Engineer: The target is a DUF4240 domain-containing protein from Polyangiaceae: MTNGVDAEGFWELCRHDWDSFEVERGANQIPRLLRTLLQSSDEAAWSFALARLELIGSDLGIPRAVTPALVSCLSAATLHLSGRKRSDVLSLLEELTCGRSAEGYSEDEQQWHRESVHELMLGMRIWVHLMETSSTEDATMCVDLLAYCAEHFPVLRVRVRTQLQLCAASRPELGAEIQAVSVYFSERV

The starting design is a 66-residue minibinder: MRFNLKNPNTKLLSKSEGNAKILRDALSAFSSKSDTVSLEEVAEYFKEKGLSFREFKIFIDALKKG

In silico complex, binder last:
Amino acid sequence: MTNGVDAEGFWELCRHDWDSFEVERGANQIPRLLRTLLQSSDEAAWSFALARLELIGSDLGIPRAVTPALVSCLSAATLHLSGRKRSDVLSLLEELTCGRSAEGYSEDEQQWHRESVHELMLGMRIWVHLMETSSTEDATMCVDLLAYCAEHFPVLRVRVRTQLQLCAASRPELGAEIQAVSVYFSERV
Amino acid sequence: MRFNLKNPNTKLLSKSEGNAKILRDALSAFSSKSDTVSLEEVAEYFKEKGLSFREFKIFIDALKKG
């Protein structure tokens, strides 16, 4: 039995009409690929599923209509993952949301980008939790995810700064990454 | 915090994909002025250019000799 997949991860898949996206690019395969990711212990199988999800969710870093839904599902999935698999999912989340400058995107691509970053922001408490509790590698990526959220939602900048400062006090190994974020978001007139 | 500009990991700059040239131009600009650069100087340059936190992170990582 695959009791590693809890109701939240499963329910997130059910929130989306996968058939409404471009089938020729494989969006309708996302539920199967996500289940492989969540359930398989075979690195070749879940690594292939991740690679496939990346190709479905972006065109060389350019978002697609399905990208926000995929970000939503991958964010929820991190709650059920660990080890290399979680690290790779966190890396994919970064690639799907924080890629290129939106300046070159079409109007639709800009909207999909905004929606994708919004879905990442909705997972903010997950990123804070993993930053506080996970390996140095995953925690460092979560510092970066929080920075991306603060970049796109300026109202969050004070909150994120406070959370990062508190984390640096308890996890000094994150200090260099947190300092870089703090300096990047420093206000200069 | 200051970073040495003499031996950057230029392979990491390619992770920026479409902005890799912009990051190499930034490296050249800083290198023409000094052998080192501060975190603050990099941040101000990137904010002035309208570059995202992702490009800033990639650039800083390239300087850390990862």

Where does it sit?

Analyst: Mainly against the target's helical residues from Asp144 to Glu151 and from Glu177 to Arg188, and beside the loop around Arg100. Every residue we discuss numbered above 66 is the target's.

Binder helix 3 lays Leu39, Glu40 and Ala43 against Val183. From helix 4, Phe53 and Phe56 meet Tyr184, Arg54 reaches Glu95, and Lys57 pairs with Asp144 and Glu177. All structures and binding effects here are computed, not measured.

Engineer: What does K47N+S52P do to the starting design?

Analyst: It gives a better predicted binder, which becomes the parent for the next mutant. Binder Lys47 lies against Tyr184 and hydrogen-bonds to the backbone of Tyr184 and Ser186, while the shorter Asn47 keeps just the Tyr184 bond. Pro52, like the serine, only grazes Glu151 and Tyr184. Proline may stiffen the loop before helix 4, but the contacts don't explain the gain, and neither mutation is isolated.

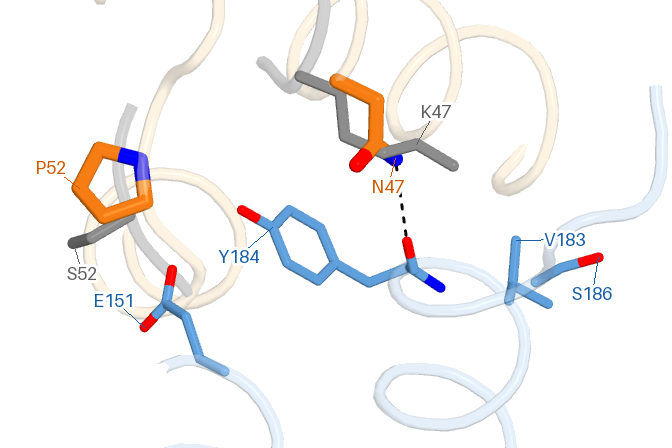
K47N+S52P near target Glu151, Tyr184 and Ser186, with old side chains gray, new ones orange and target residues blue. In every panel, a dashed line is a polar contact in that particular model; only those that persist from model to model count as bonds in the text.

Engineer: And I22V+E44Q+F53H+R54Y?

Analyst: Predicted binding is weaker. Binder His53 lacks phenylalanine's contacts with Asp144 and Tyr148. Tyr54 gives up arginine's salt bridge to Glu95 and its hydrogen bonds to the backbone of Cys98 and Gly99, and Lys57 loses Glu177. Val22 and Gln44 hardly reach the target. A looser fit along helix 4 is a plausible cause.

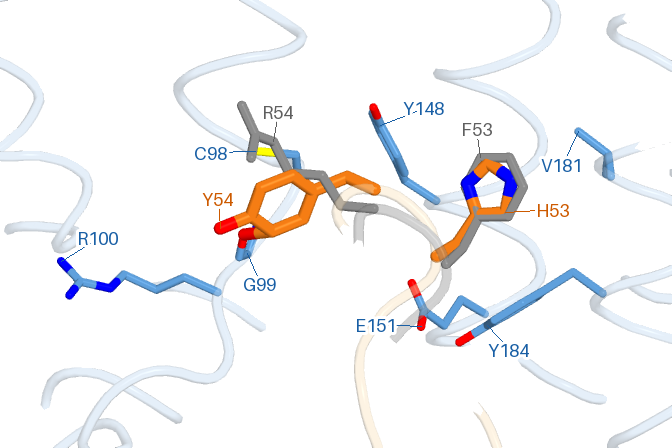
F53H+R54Y with target Cys98, Gly99, Tyr148 and Tyr184.

Engineer: How about N47E+F53W+R54I+E55A?

Analyst: Predicted affinity is lower. Binder Trp53 keeps phenylalanine's contacts and adds Ala180, but Glu47 trades the Tyr184 hydrogen bond for contact with Glu187, another acid. Ile54 loses arginine's polar links, and Ala55 drops a faint contact with Ser101. The losses may outweigh anything the larger ring offers.

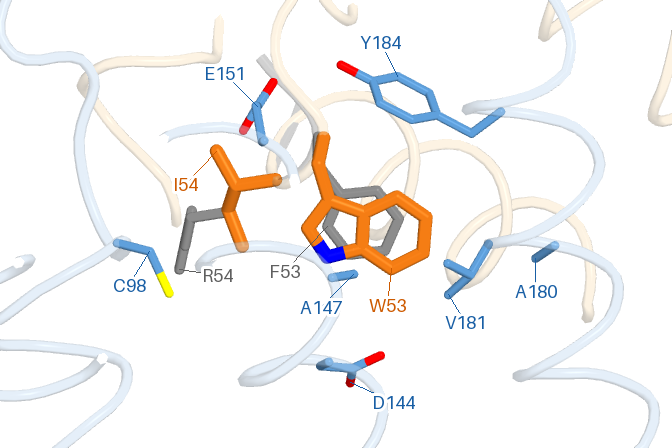
F53W+R54I with target Cys98, Asp144, Ala180 and Tyr184.

Engineer: What happens with E17Y+N19E+F53L+K57H?

Analyst: It is a far poorer predicted binder and cannot be placed reliably, so its contacts are unknown. In the parent, Glu17 pairs with Arg100, Asn19 skims Ser101, Phe53 nestles among Ala147, Tyr148, Val181 and Tyr184, and Lys57 bridges Asp144 and Glu177. Removing the ring and those charges together probably costs too much.

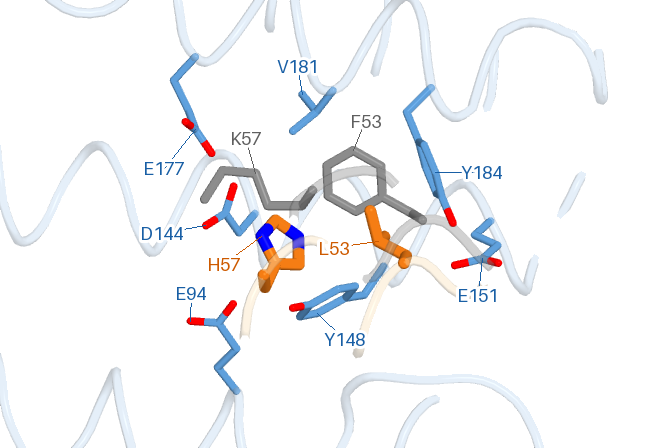
F53L+K57H with target Asp144, Tyr148, Glu177 and Tyr184.

Engineer: What about L51V alone?

Analyst: Predicted binding is essentially unchanged, and the parent stays. This binder loop residue hydrogen-bonds to Tyr184 through its backbone, which valine does too. Some packing by Phe53, Arg54 and Lys57 disappears without evident cost.

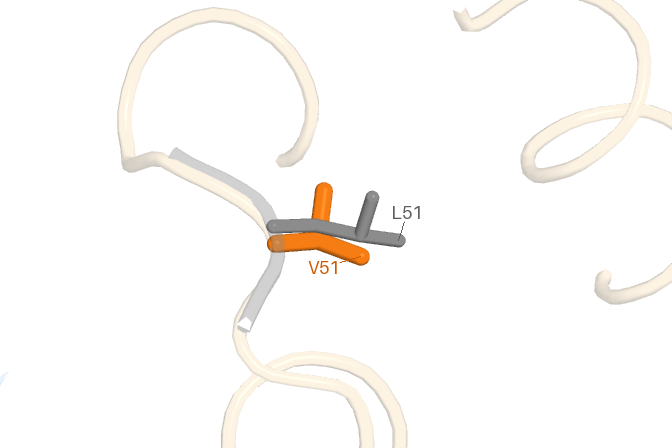
L51V, with no target residue near enough to draw.

Engineer: And N47E+P52L+K57P+K64R?

Analyst: Predicted binding is much weaker, with no trustworthy placement. The parent's Pro52 and Lys64 make only glancing contact, but Asn47 bonds to Tyr184 and Lys57 to the target's acids. Proline at 57 removes that positive charge and may distort helix 4, though the other mutations could share the blame.

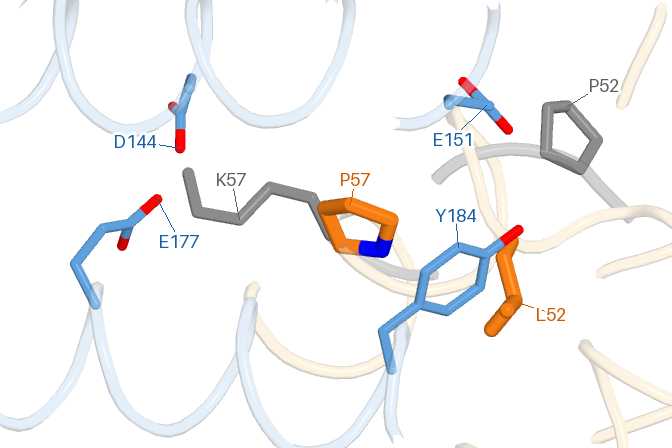
P52L+K57P laid onto the parent's pose, with target Asp144, Glu151, Glu177 and Tyr184.

Engineer: How does E17D+F53Y+R54E+F56D fare?

Analyst: Predicted affinity is far lower, and again the placement is uncertain. Binder Glu17, Arg100's partner, is shortened, and the ring at 53 gains a hydroxyl. Position 54 turns negative where it pairs with Glu95 in the parent, and an acid replaces the Phe56 ring that covers Ala180 and Tyr184. Adding negative charge against an acidic surface while removing hydrophobic contact is a likely problem.

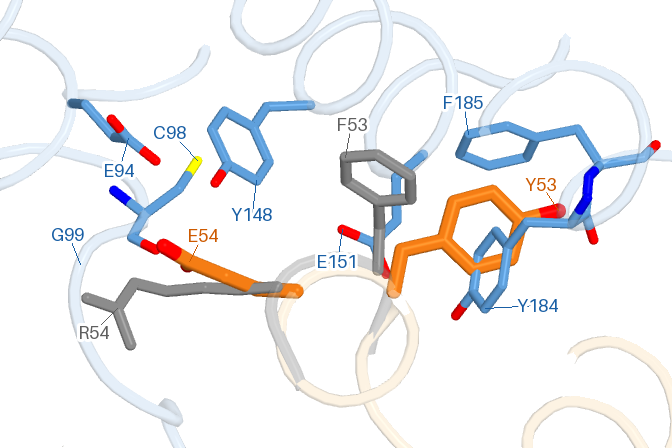
F53Y+R54E laid onto the parent's pose, with target Cys98, Tyr148, Glu151 and Tyr184.

Engineer: And F53Y by itself?

Analyst: Predicted binding is stronger, and this mutant becomes the parent. Binder Tyr53 retains the ring's packing and the backbone hydrogen bonds to Glu151 and Tyr184, and adds a hydrogen bond to Asp144. Its hydroxyl seems to suit a largely hydrophobic pocket with an acid at the edge. Binder Met1 also gains contact with Ala176. So the previous mutant's loss probably comes from its other mutations.

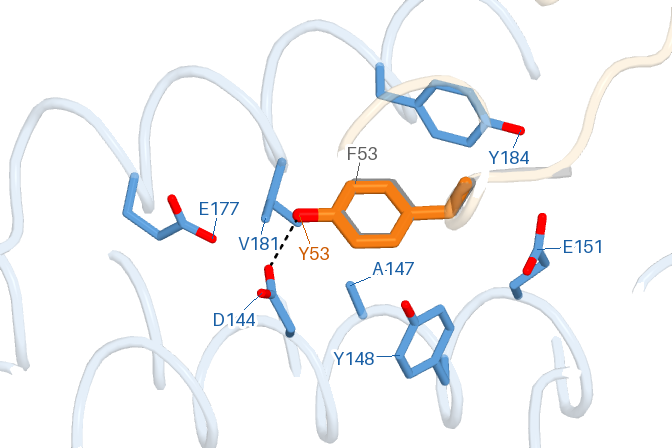
F53Y with target Asp144, Ala147, Tyr148, Val181 and Tyr184.

Engineer: What does N4S+L13F+R54A+E55L give?

Analyst: Higher predicted affinity, so all four mutations carry forward. In the Tyr53 parent, Arg54 only rests against Tyr148, without the Glu95 salt bridge, and Glu55 has no stable contact. Now Ala54 sits against Cys98 and Arg100, and Leu55 also meets Arg100, perhaps along the nonpolar part of its side chain. Binder positions 4 and 13 stay off the target, which points to the helix 4 pair without proving it.

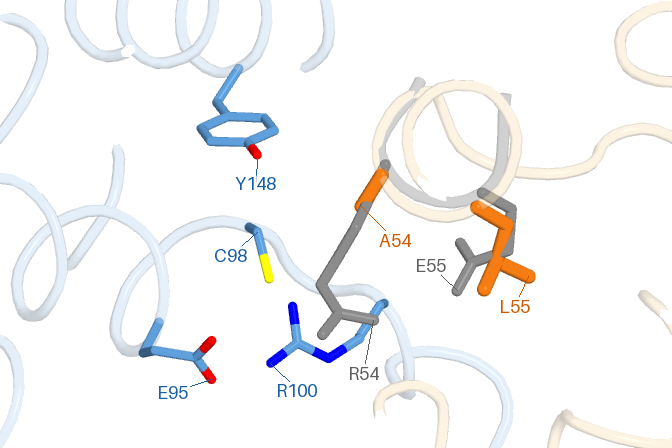
R54A+E55L with target Glu95, Cys98, Arg100 and Tyr148.

Engineer: What about K57E?

Analyst: Predicted binding is reduced. Binder Lys57 forms salt bridges with Asp144 and Glu177, whereas Glu57 puts a negative charge beside both. As a lone mutation, it is good evidence that this acidic patch favors a positive partner.

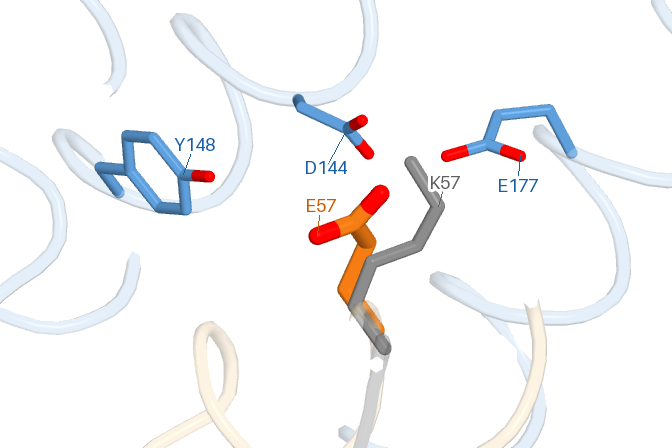
K57E with target Asp144, Tyr148 and Glu177.

Engineer: And S32A?

Analyst: Predicted affinity is about the same, so it isn't kept. Position 32, in binder helix 2, makes no lasting target contact with either side chain.

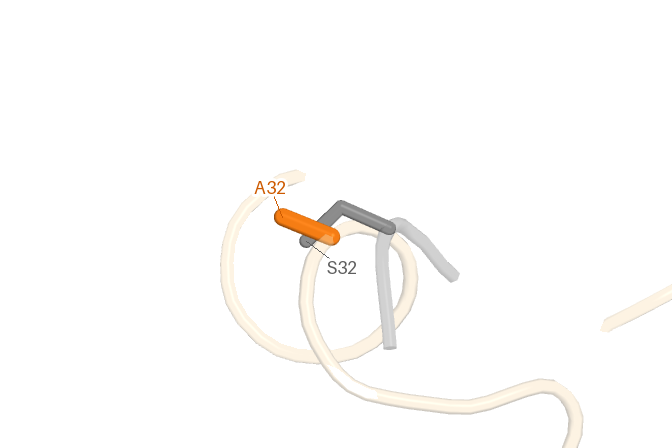
S32A, with no target residue close enough to show.

Engineer: How does N19E do?

Analyst: Predicted binding holds level, and the parent keeps Asn19. That loop residue hydrogen-bonds to the backbone of Arg100, while Glu19 instead lies against Arg100 and forms a salt bridge. One interaction appears to offset the other.

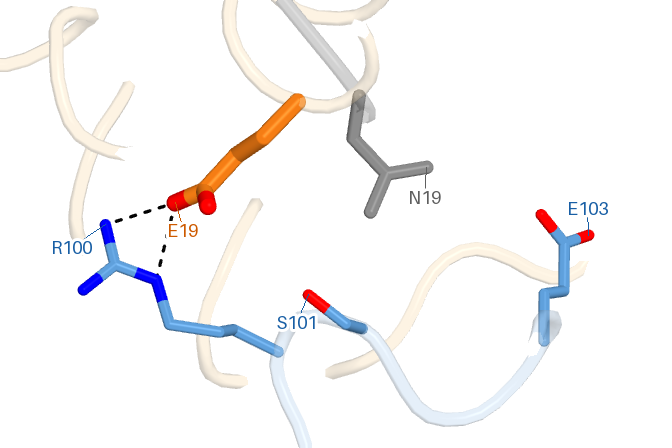
N19E with target Arg100, Ser101 and Glu103.

Engineer: And K15E+N47E?

Analyst: That mutant is a much poorer predicted binder. In binder helix 1, Glu15 replaces a backbone hydrogen bond to Arg100 with a salt bridge. In this parent, Asn47 hydrogen-bonds to Arg188 and the Tyr184 backbone, but Glu47 merely brushes Arg188. Tyr53 also loses its packing against Asp144.

Position 47 is the likelier cause, since glutamate cannot donate a hydrogen bond as asparagine does, and Glu187 is nearby. Every mutant containing N47E has weaker predicted binding, though by differing amounts and always alongside other mutations.

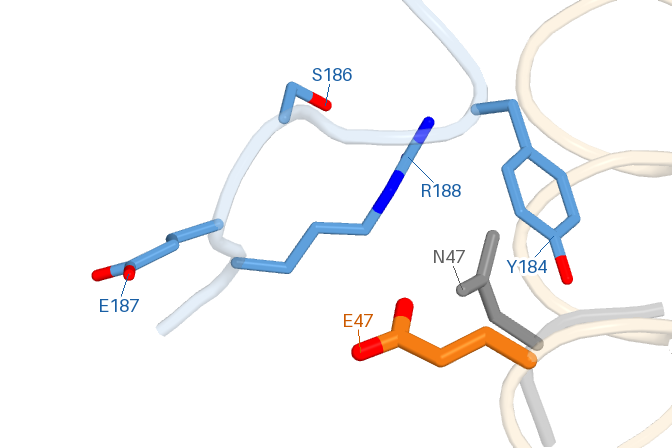
N47E with target Tyr184, Ser186, Glu187 and Arg188.

Engineer: What comes of K49R+I58T?

Analyst: Predicted binding is effectively unchanged, so the parent stands. Binder position 49 stays clear of the target, and Thr58, like isoleucine, only skims Arg100. Tyr53 picks up contact with Phe185, to no apparent benefit.

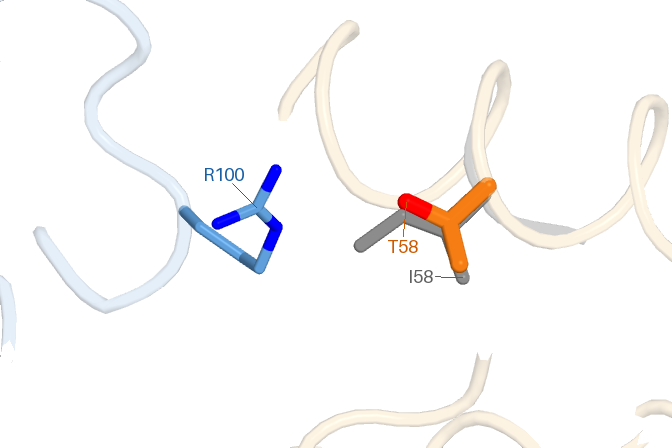
I58T with target Arg100.

Engineer: And A20E?

Analyst: Predicted affinity is similar, and the mutation is not carried forward. Neither side chain at this helix 2 position engages the target. Binder Glu17 comes near the like-charged Glu95, seemingly without penalty.

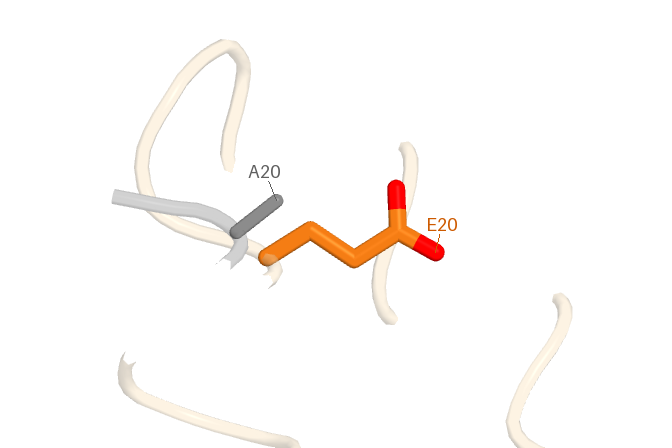
A20E, with no target residue within drawing range.

Engineer: Which design is best overall?

Analyst: The one carrying N4S+L13F+K47N+S52P+F53Y+R54A+E55L. It is a far better predicted binder than the start, with a confidently modelled interface: MRFSLKNPNTKLFSKSEGNAKILRDALSAFSSKSDTVSLEEVAEYFNEKGLPYALFKIFIDALKKG

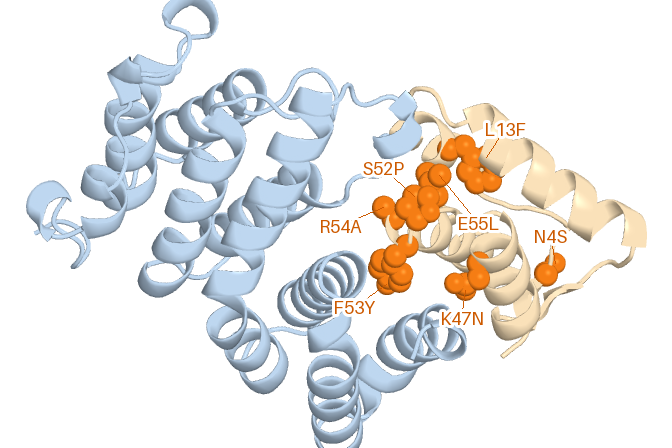
The whole final complex, target pale blue and binder pale orange, with side chains that differ from the start as orange spheres.

Engineer: So what does this target want from a binder?

Analyst: The predictions favor tyrosine at binder position 53, filling the pocket between Tyr148 and Tyr184 while bonding to Asp144, and a positive side chain at 57, facing Asp144 and Glu177. Single mutations support both.

Combined mutations suggest a neutral hydrogen-bond donor at 47, proline at 52, and nonpolar residues at 54 and 55 against Arg100. Leu39, Ala43 and Phe56 supply hydrophobic contact along the target helix from Gln179 to Tyr184, though none is tested alone. Position 51 contributes through its backbone, and 19, 20, 32, 49 and 58 tolerate the changes tried.

The predictions argue against an acid at 57 and probably at 47. Less certainly, they disfavor acids at 54 and 56, smaller side chains at 53, and proline within helix 4.